# Designing a minibinder for PurS

Our target is phosphoribosylformylglycinamidine synthase subunit PurS.

Target sequence: MKEFHVEVYVRIKKSLLEPQGITIEKAMRRLGMQNIRNTRVGKLIEFDIEAENEDAARTQVEEISNKLLANPVIEDFEYRIYQKCQD

Starting minibinder: GEKVVFYTVTVLFLVENRLIFSDFPVEFPEEEFSEKKLKEIAKELAKKALKENAKELKDYVPSDEEIELGQPVKDDDGNTLVLGSVLVVMKKKQ

This is the structural model for those sequences.
């Protein structure tokens, strides 16, 4: 068994307005940042997973991302997998 | 047959140069769905969030409020999903 570190990035679909981002952008503009645009908020979900190999890890991560971590009606996800160093 | 609206409101307090976030999931019947209803709920949740954060906000009063609403989207069961946020600008007491 090998150990992998996983980063799952969950975002509201690009075609949809993301009100938290709009609101944060307004706050940043009130603080003087007039040179910003397209502010959006998402989630980063990190965990370690044990799997026989990277392909097995990817399959499990895709399954849990689709079933639990992202709401497919309004969100998309992408992920990164890194094999952890072992002594 | 009973369809509902799942509405999640994020209340953001701008306190000098900090943001304080509170998220509120709310559920109500589809037949009550309107932009007016969404804004009413958002304002009520801003008041609730103010009370819940009273210790952190004791030296401040609200000076401005801005509501942002997302697009309503139907899920597979025919329920409505919608997001909202409220910016509450806090000003230091005299």
């Amino acid at each position: 068994m090998k150990e992998f570190h996983v980063e799952v990035y969950v975002r509201i679909k690009k075609s949809l307005l993301e009100p938290q981002g709009i609101t944060i952008e307004k706050a940043m503009r009130r603080l003087g940042m007039q040179n910003i645009r397209n502010t959006r908020v998402g989630k980063l979900i990190e965990f370690d997973i044990e799997a026989e190999n990277e392909d097995a890890a990817r399959t499990q991560v895709e399954e849990i991302s689709n079933k639990l971590l992202a709401n497919p009606v309004i969100e998309d996800f992408e992920y990164r997998i890194y094999q952890k160093c072992q002594d | 047959g009973e369809k509902v609206v799942f509405y999640t409101v994020t209340v953001l307090f701008l306190v000098e140069n900090r943001l304080i976030f509170s998220d509120f999931p709310v559920e109500f019947p589809e037949e009550e769905f309107s932009e007016k209803k969404l804004k009413e709920i958002a304002k009520e949740l801003a008041k609730k969030a103010l009370k819940e954060n009273a210790k952190e906000l004791k030296d401040y009063v609200p000076s401005d409020e801005e509501i942002e609403l997302g697009q309503p989207v139907k899920d597979d069961d025919g329920n409505t999903l919608v997001l909202g946020s409220v910016l509450v600008v806090m000003k230091k007491k005299q």

Every structure and every effect on binding described here comes from computation, with no experiment behind it.

## The binder's sheet

Our first swap, E66S, is worth a look because it leaves predicted binding about where it was. Glu66, on the binder's third strand, forms salt bridges with the target's Lys26 and Arg30, whereas serine only grazes Lys26. Why so little effect? Perhaps because the binder's Glu68 and Asp64 already pair with those same positive charges. We keep the starting design.

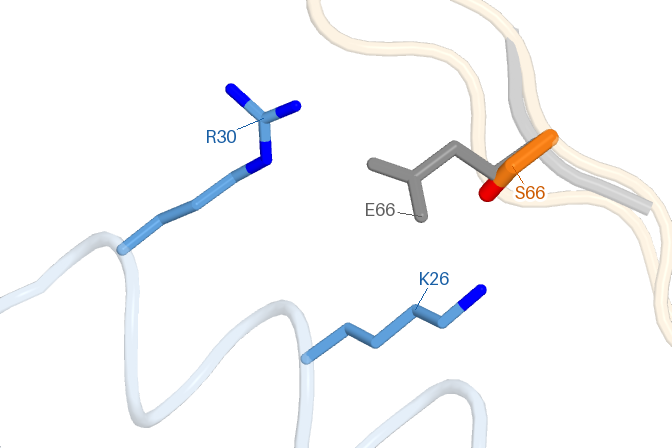
E66S beside the target's Lys26 and Arg30, with the old side chain in gray, the new one in orange and target residues in blue. The close-ups each come from a single predicted structure, whose polar contacts are dashed; only those that persist from model to model count as bonds in the text.

Next the binder is altered by L12P, and its predicted grip loosens. Leu12, on the first strand, rests against Thr23 and Ile24 in a target helix. With proline there, no reliable bound arrangement emerges. Proline lacks a backbone NH and fits poorly within a sheet, so it probably disturbs the strand as well as removing a hydrophobic contact. Leucine stays.

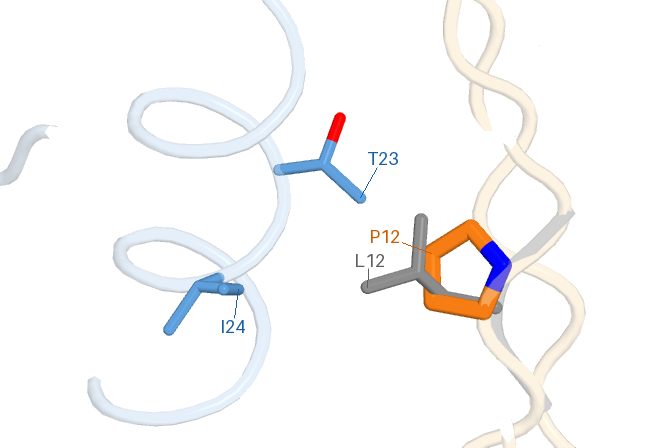
L12P laid onto the earlier design's pose, with the target's Thr23 and Ile24.

If you make L83T, predicted binding goes down sharply. Leu83, on the binder's fifth strand, lies against the target's Ile12 and Pro19, and the threonine variant cannot be placed on the target with any certainty. Threonine is comfortable in strands, so the likelier problem is that it is too short and polar for this nonpolar patch. We set it aside.

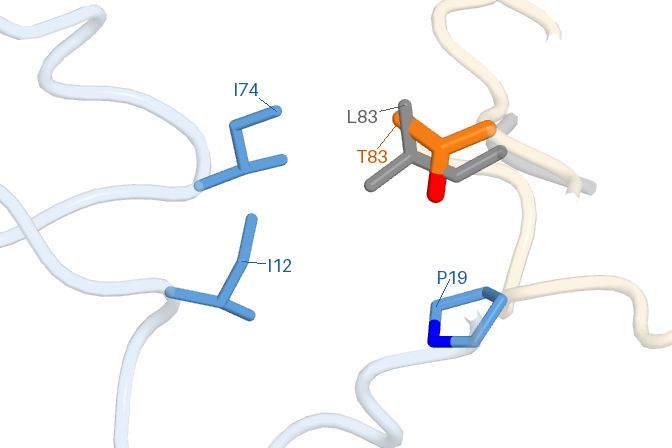
L83T with the target's Ile12, Pro19 and Ile74.

## Along the target's helix

With T10S installed, the design is predicted to be a better binder. Thr10, on the first strand, touches the target's Gln20 and hydrogen-bonds to it. Serine keeps the touch but loses the bond in this model, and the binder's Ser85 also loses its hydrogen bond to the backbone of the target's Pro19. Dropping a methyl group may ease the fit, but the contacts don't explain the gain. This becomes the best design so far.

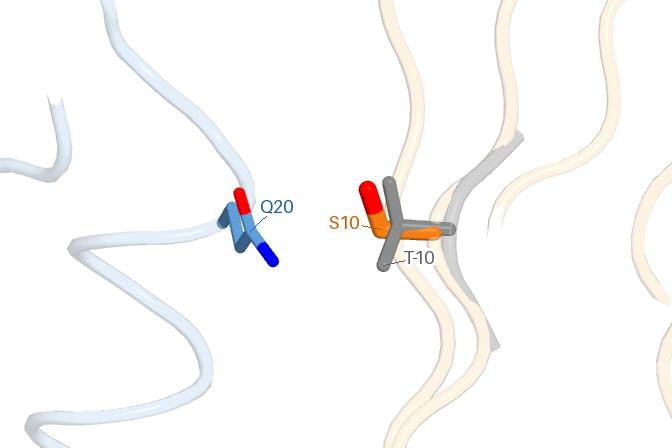
T10S next to the target's Gln20.

Back at the binder's position 12, L12I deserves a look because it improves predicted binding. Isoleucine meets the same target residues as leucine, Thr23 and Ile24. It is just as hydrophobic, but it branches close to the backbone, which favors a strand. That would fit the proline result, suggesting that this position needs to support the sheet while covering the helix. We carry L12I forward along with T10S.

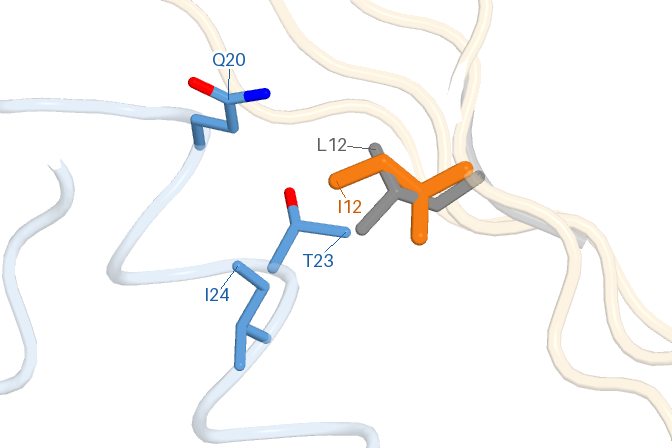
L12I with the target's Gln20, Thr23 and Ile24.

Now we alter the binder by L87S, and its modelled grip becomes much looser. Leu87, on the fifth strand, sits against the target's Thr23, which serine scarcely reaches. The binder's Ile12 picks up the target's Gln20, but the target's Arg30 loses its contacts with the binder's Leu14 and Val89 and its salt bridge to Asp64. Leucine's bulk seems to help seat the whole helix, so we keep it.

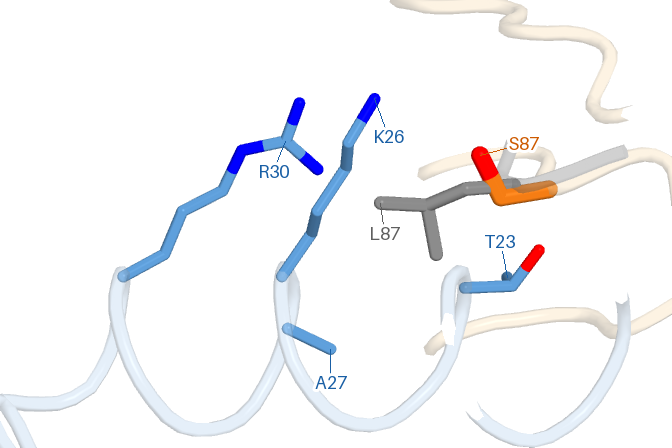
L87S with the target's Thr23, Lys26, Ala27 and Arg30.

## The rim and the outer surface

If you make V61E, predicted binding stays roughly put. This position is on the binder's third strand, and neither valine nor glutamate keeps up a contact with the target, so the new charge has no obvious partner. Elsewhere, the binder's Asp75 comes to touch the target's Val73, with no evident benefit. The best design so far is unchanged.

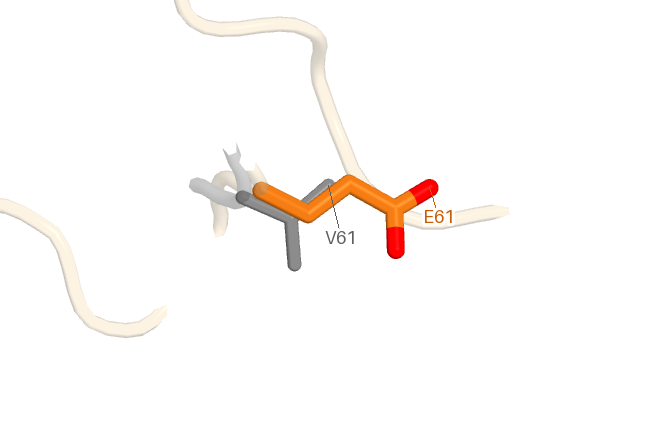
V61E, with no target residue close enough to be drawn.

With L81N installed, we expect a far weaker binder. Leu81, on the fifth strand, covers the target's Val73. Asparagine still reaches it, but a polar amide is presumably a poor partner for valine.

The wider interface shifts too. The binder's Leu14 leaves the target's Ala27 and Arg30, and Asp64 loses its salt bridge to Arg30. New contacts form from the binder's Ile12 to Gln20 and from its Asn17 to Leu31, along with a backbone hydrogen bond from its Glu65 to Lys26, but they don't make up the loss. Leu81 stays.

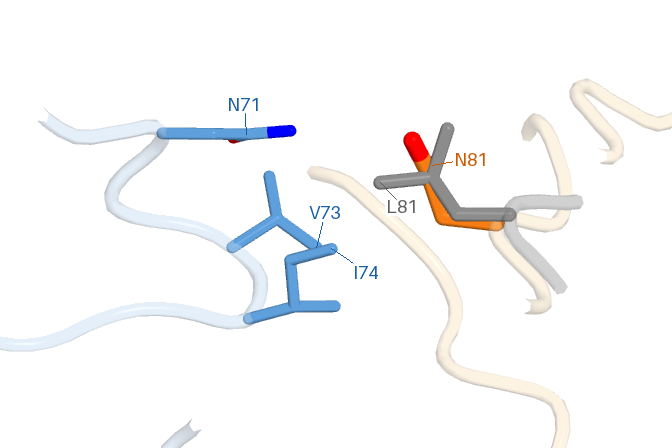
L81N with the target's Asn71, Val73 and Ile74.

Now consider E35V, which hardly moves predicted binding. Glu35 belongs to the binder's helix and has no lasting contact with the target, and the same is true of valine. Trading a charge for a hydrophobic group probably gains nothing when there is no target surface to bury it against. We don't take it forward.

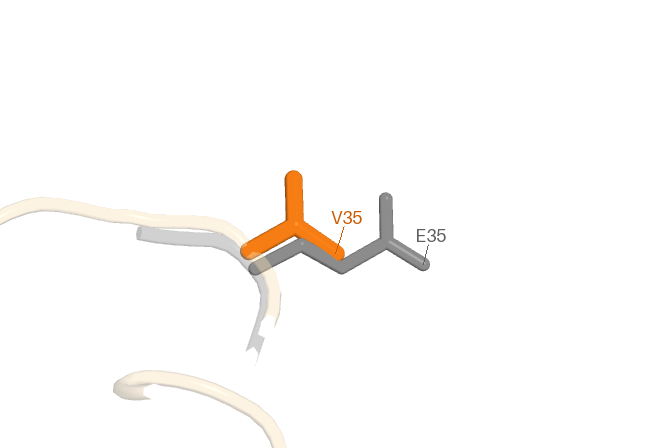
E35V, with no target residue near enough to show.

The binder is then altered by F6Y, and its computed grip stays much as it was. This residue is on the first strand, but neither aromatic ring engages the target in a sustained way. Tyrosine's extra hydroxyl apparently finds nothing to do at the interface, and we stay with phenylalanine.

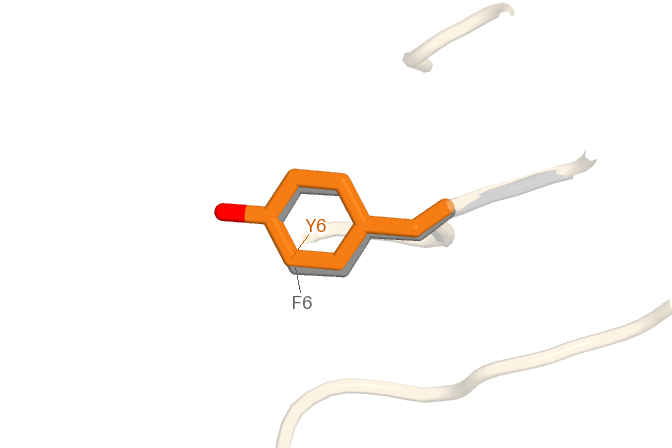
F6Y, with no target residue within drawing range.

## The far end of the helix and the Leu16 loop

If you make L14E, predicted binding drops steeply. In the best design so far, Leu14 on the first strand nestles against the target's Ala27, Arg30 and Leu31. You might imagine glutamate pairing with that arginine, yet the variant gives no dependable model of the complex. The likely reason is that it puts a charge against alanine and leucine, where shedding water is costly. We retain Leu14.

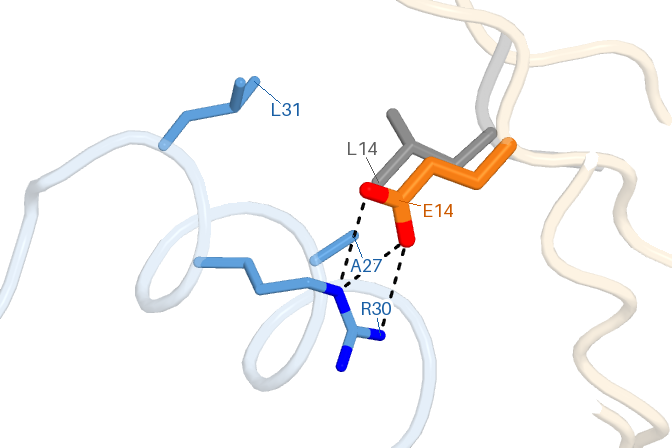
L14E with the target's Ala27, Arg30 and Leu31.

With Q71E installed, the binder is predicted to be much poorer. Gln71, in a binder loop, lies against the target's Leu16 and Leu17 and hydrogen-bonds to the backbone of Leu17. Glutamate keeps a backbone bond and the Leu17 contact, but lets go of Leu16. The two side chains are nearly the same shape, so charge is the natural suspect: a neutral amide should tolerate these leucines better than a carboxylate. Glutamine stays.

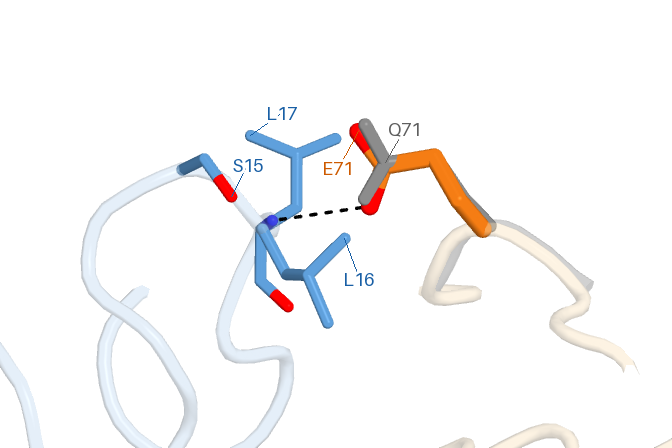
Q71E with the target's Ser15, Leu16 and Leu17.

## The outer surface and the third strand

P25N is worth a look because it strengthens predicted binding. Neither proline nor asparagine at this spot on the binder's second strand makes a steady contact with the target. The binder's Asp75 does gain a contact with the target's Val73, but that also happened with V61E, to no effect. Restoring a backbone NH may help the strand settle, though the contacts can't tell us. P25N joins T10S and L12I in the best design so far.

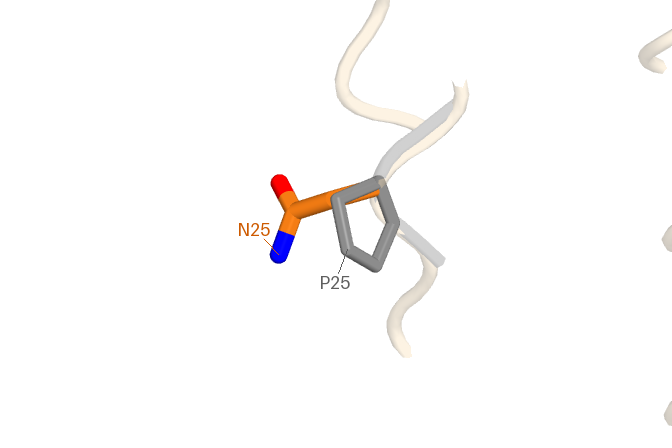
P25N, with no target residue close enough to appear.

Altering the binder by E31S leaves its modelled grip essentially the same. Glu31 sits in a binder loop with no persistent target contact, and serine makes none either. Both are polar residues that suit a loop, and this charge seems unimportant to the interaction. We leave the swap behind.

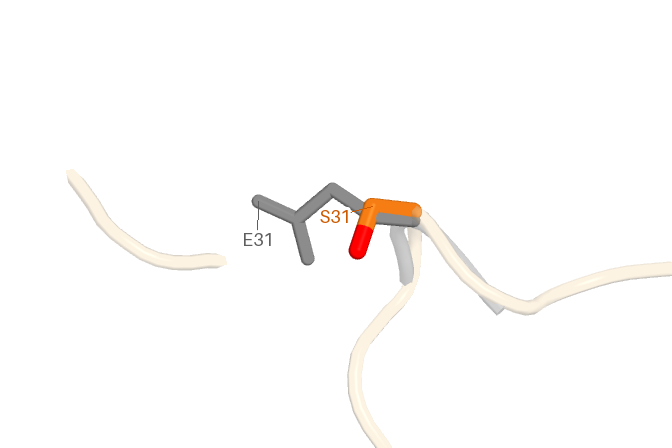
E31S, with no target residue near enough to be drawn.

If you make E52L, expected binding again holds about level. We are back on the binder's helix, where neither glutamate nor leucine stays in touch with the target. Both favor helices, so there is little reason to expect a change in shape either. Glu52 remains.

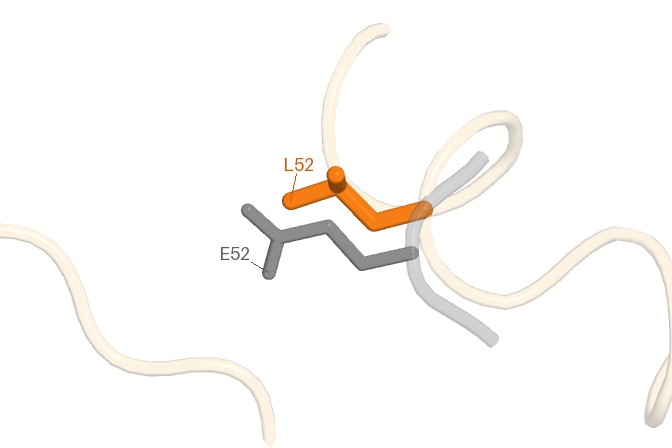
E52L, with no target residue in range to show.

With E68F installed, the prediction is for a far inferior binder. Glu68, on the third strand, leans on the target's Pro19 and Ile22 and forms a salt bridge with Lys26. Phenylalanine contacts Ile22, Thr23 and Lys26, but gives up Pro19 and cannot pair with a charge.

Meanwhile, the target's Arg30 loses its salt bridges to the binder's Asp64 and Glu66, and its contact with Leu14. The binder gains contacts from its Ile12 to Gln20, its Asn17 to Leu31 and its Val73 to the target's own Val73. The ring may be nudging the helix out of place, and we keep glutamate.

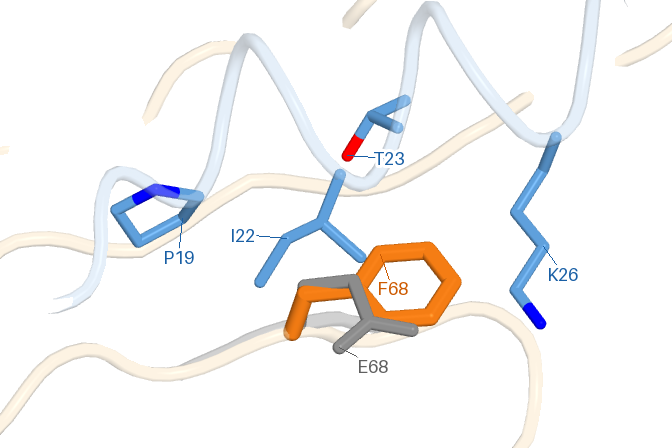
E68F with the target's Pro19, Ile22, Thr23 and Lys26.

## The interface as a whole

The overall best design carries T10S, L12I and P25N, and it is predicted to bind far better than the starting one. Its interface is modelled with confidence, and in that model the binder's Ser10 does hydrogen-bond to the target's Gln20.

Final sequence: GEKVVFYTVSVIFLVENRLIFSDFNVEFPEEEFSEKKLKEIAKELAKKALKENAKELKDYVPSDEEIELGQPVKDDDGNTLVLGSVLVVMKKKQ

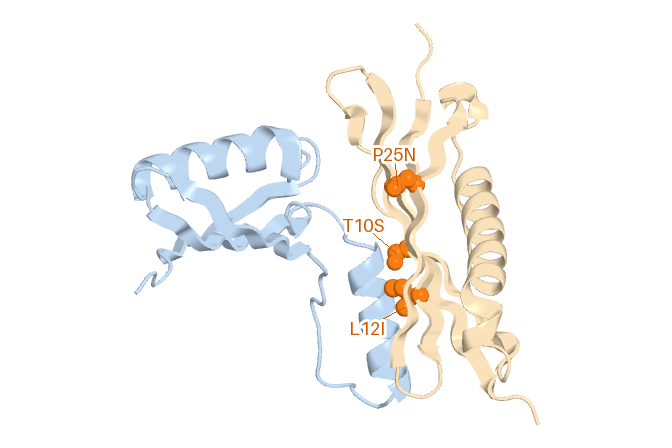
The final complex, with the target in pale blue, the binder in pale orange and the side chains that differ from the start as orange spheres.

So what does PurS want? The predictions favor a sheet that lays hydrophobic side chains along the target's helix. On the binder, that means isoleucine at 12 against Thr23 and Ile24, leucine at 14 against Ala27, Arg30 and Leu31, and leucine at 87 against Thr23. They also favor leucine at 83, against the target's Ile12 and Pro19, and at 81, against its Val73. The binder's Leu19 and Phe21 meet Ile24 as well, though we haven't varied them.

For the binder's polar positions, the predictions favor a small serine at 10 beside Gln20, a neutral glutamine at 71 on the Leu16 and Leu17 loop, and acidic residues facing Lys26 and Arg30. Glu68 looks important there, while Glu66 alone can be spared. Asp64's salt bridge to Arg30 disappears in several of the much weaker variants, although we never test it directly. Away from the interface, most swaps make little difference, apart from the preference for asparagine over proline at 25.

What the predictions disfavor is proline at 12, polar or charged replacements for the leucines at 14, 81, 83 and 87, a negative charge at 71, and an aromatic ring in place of Glu68.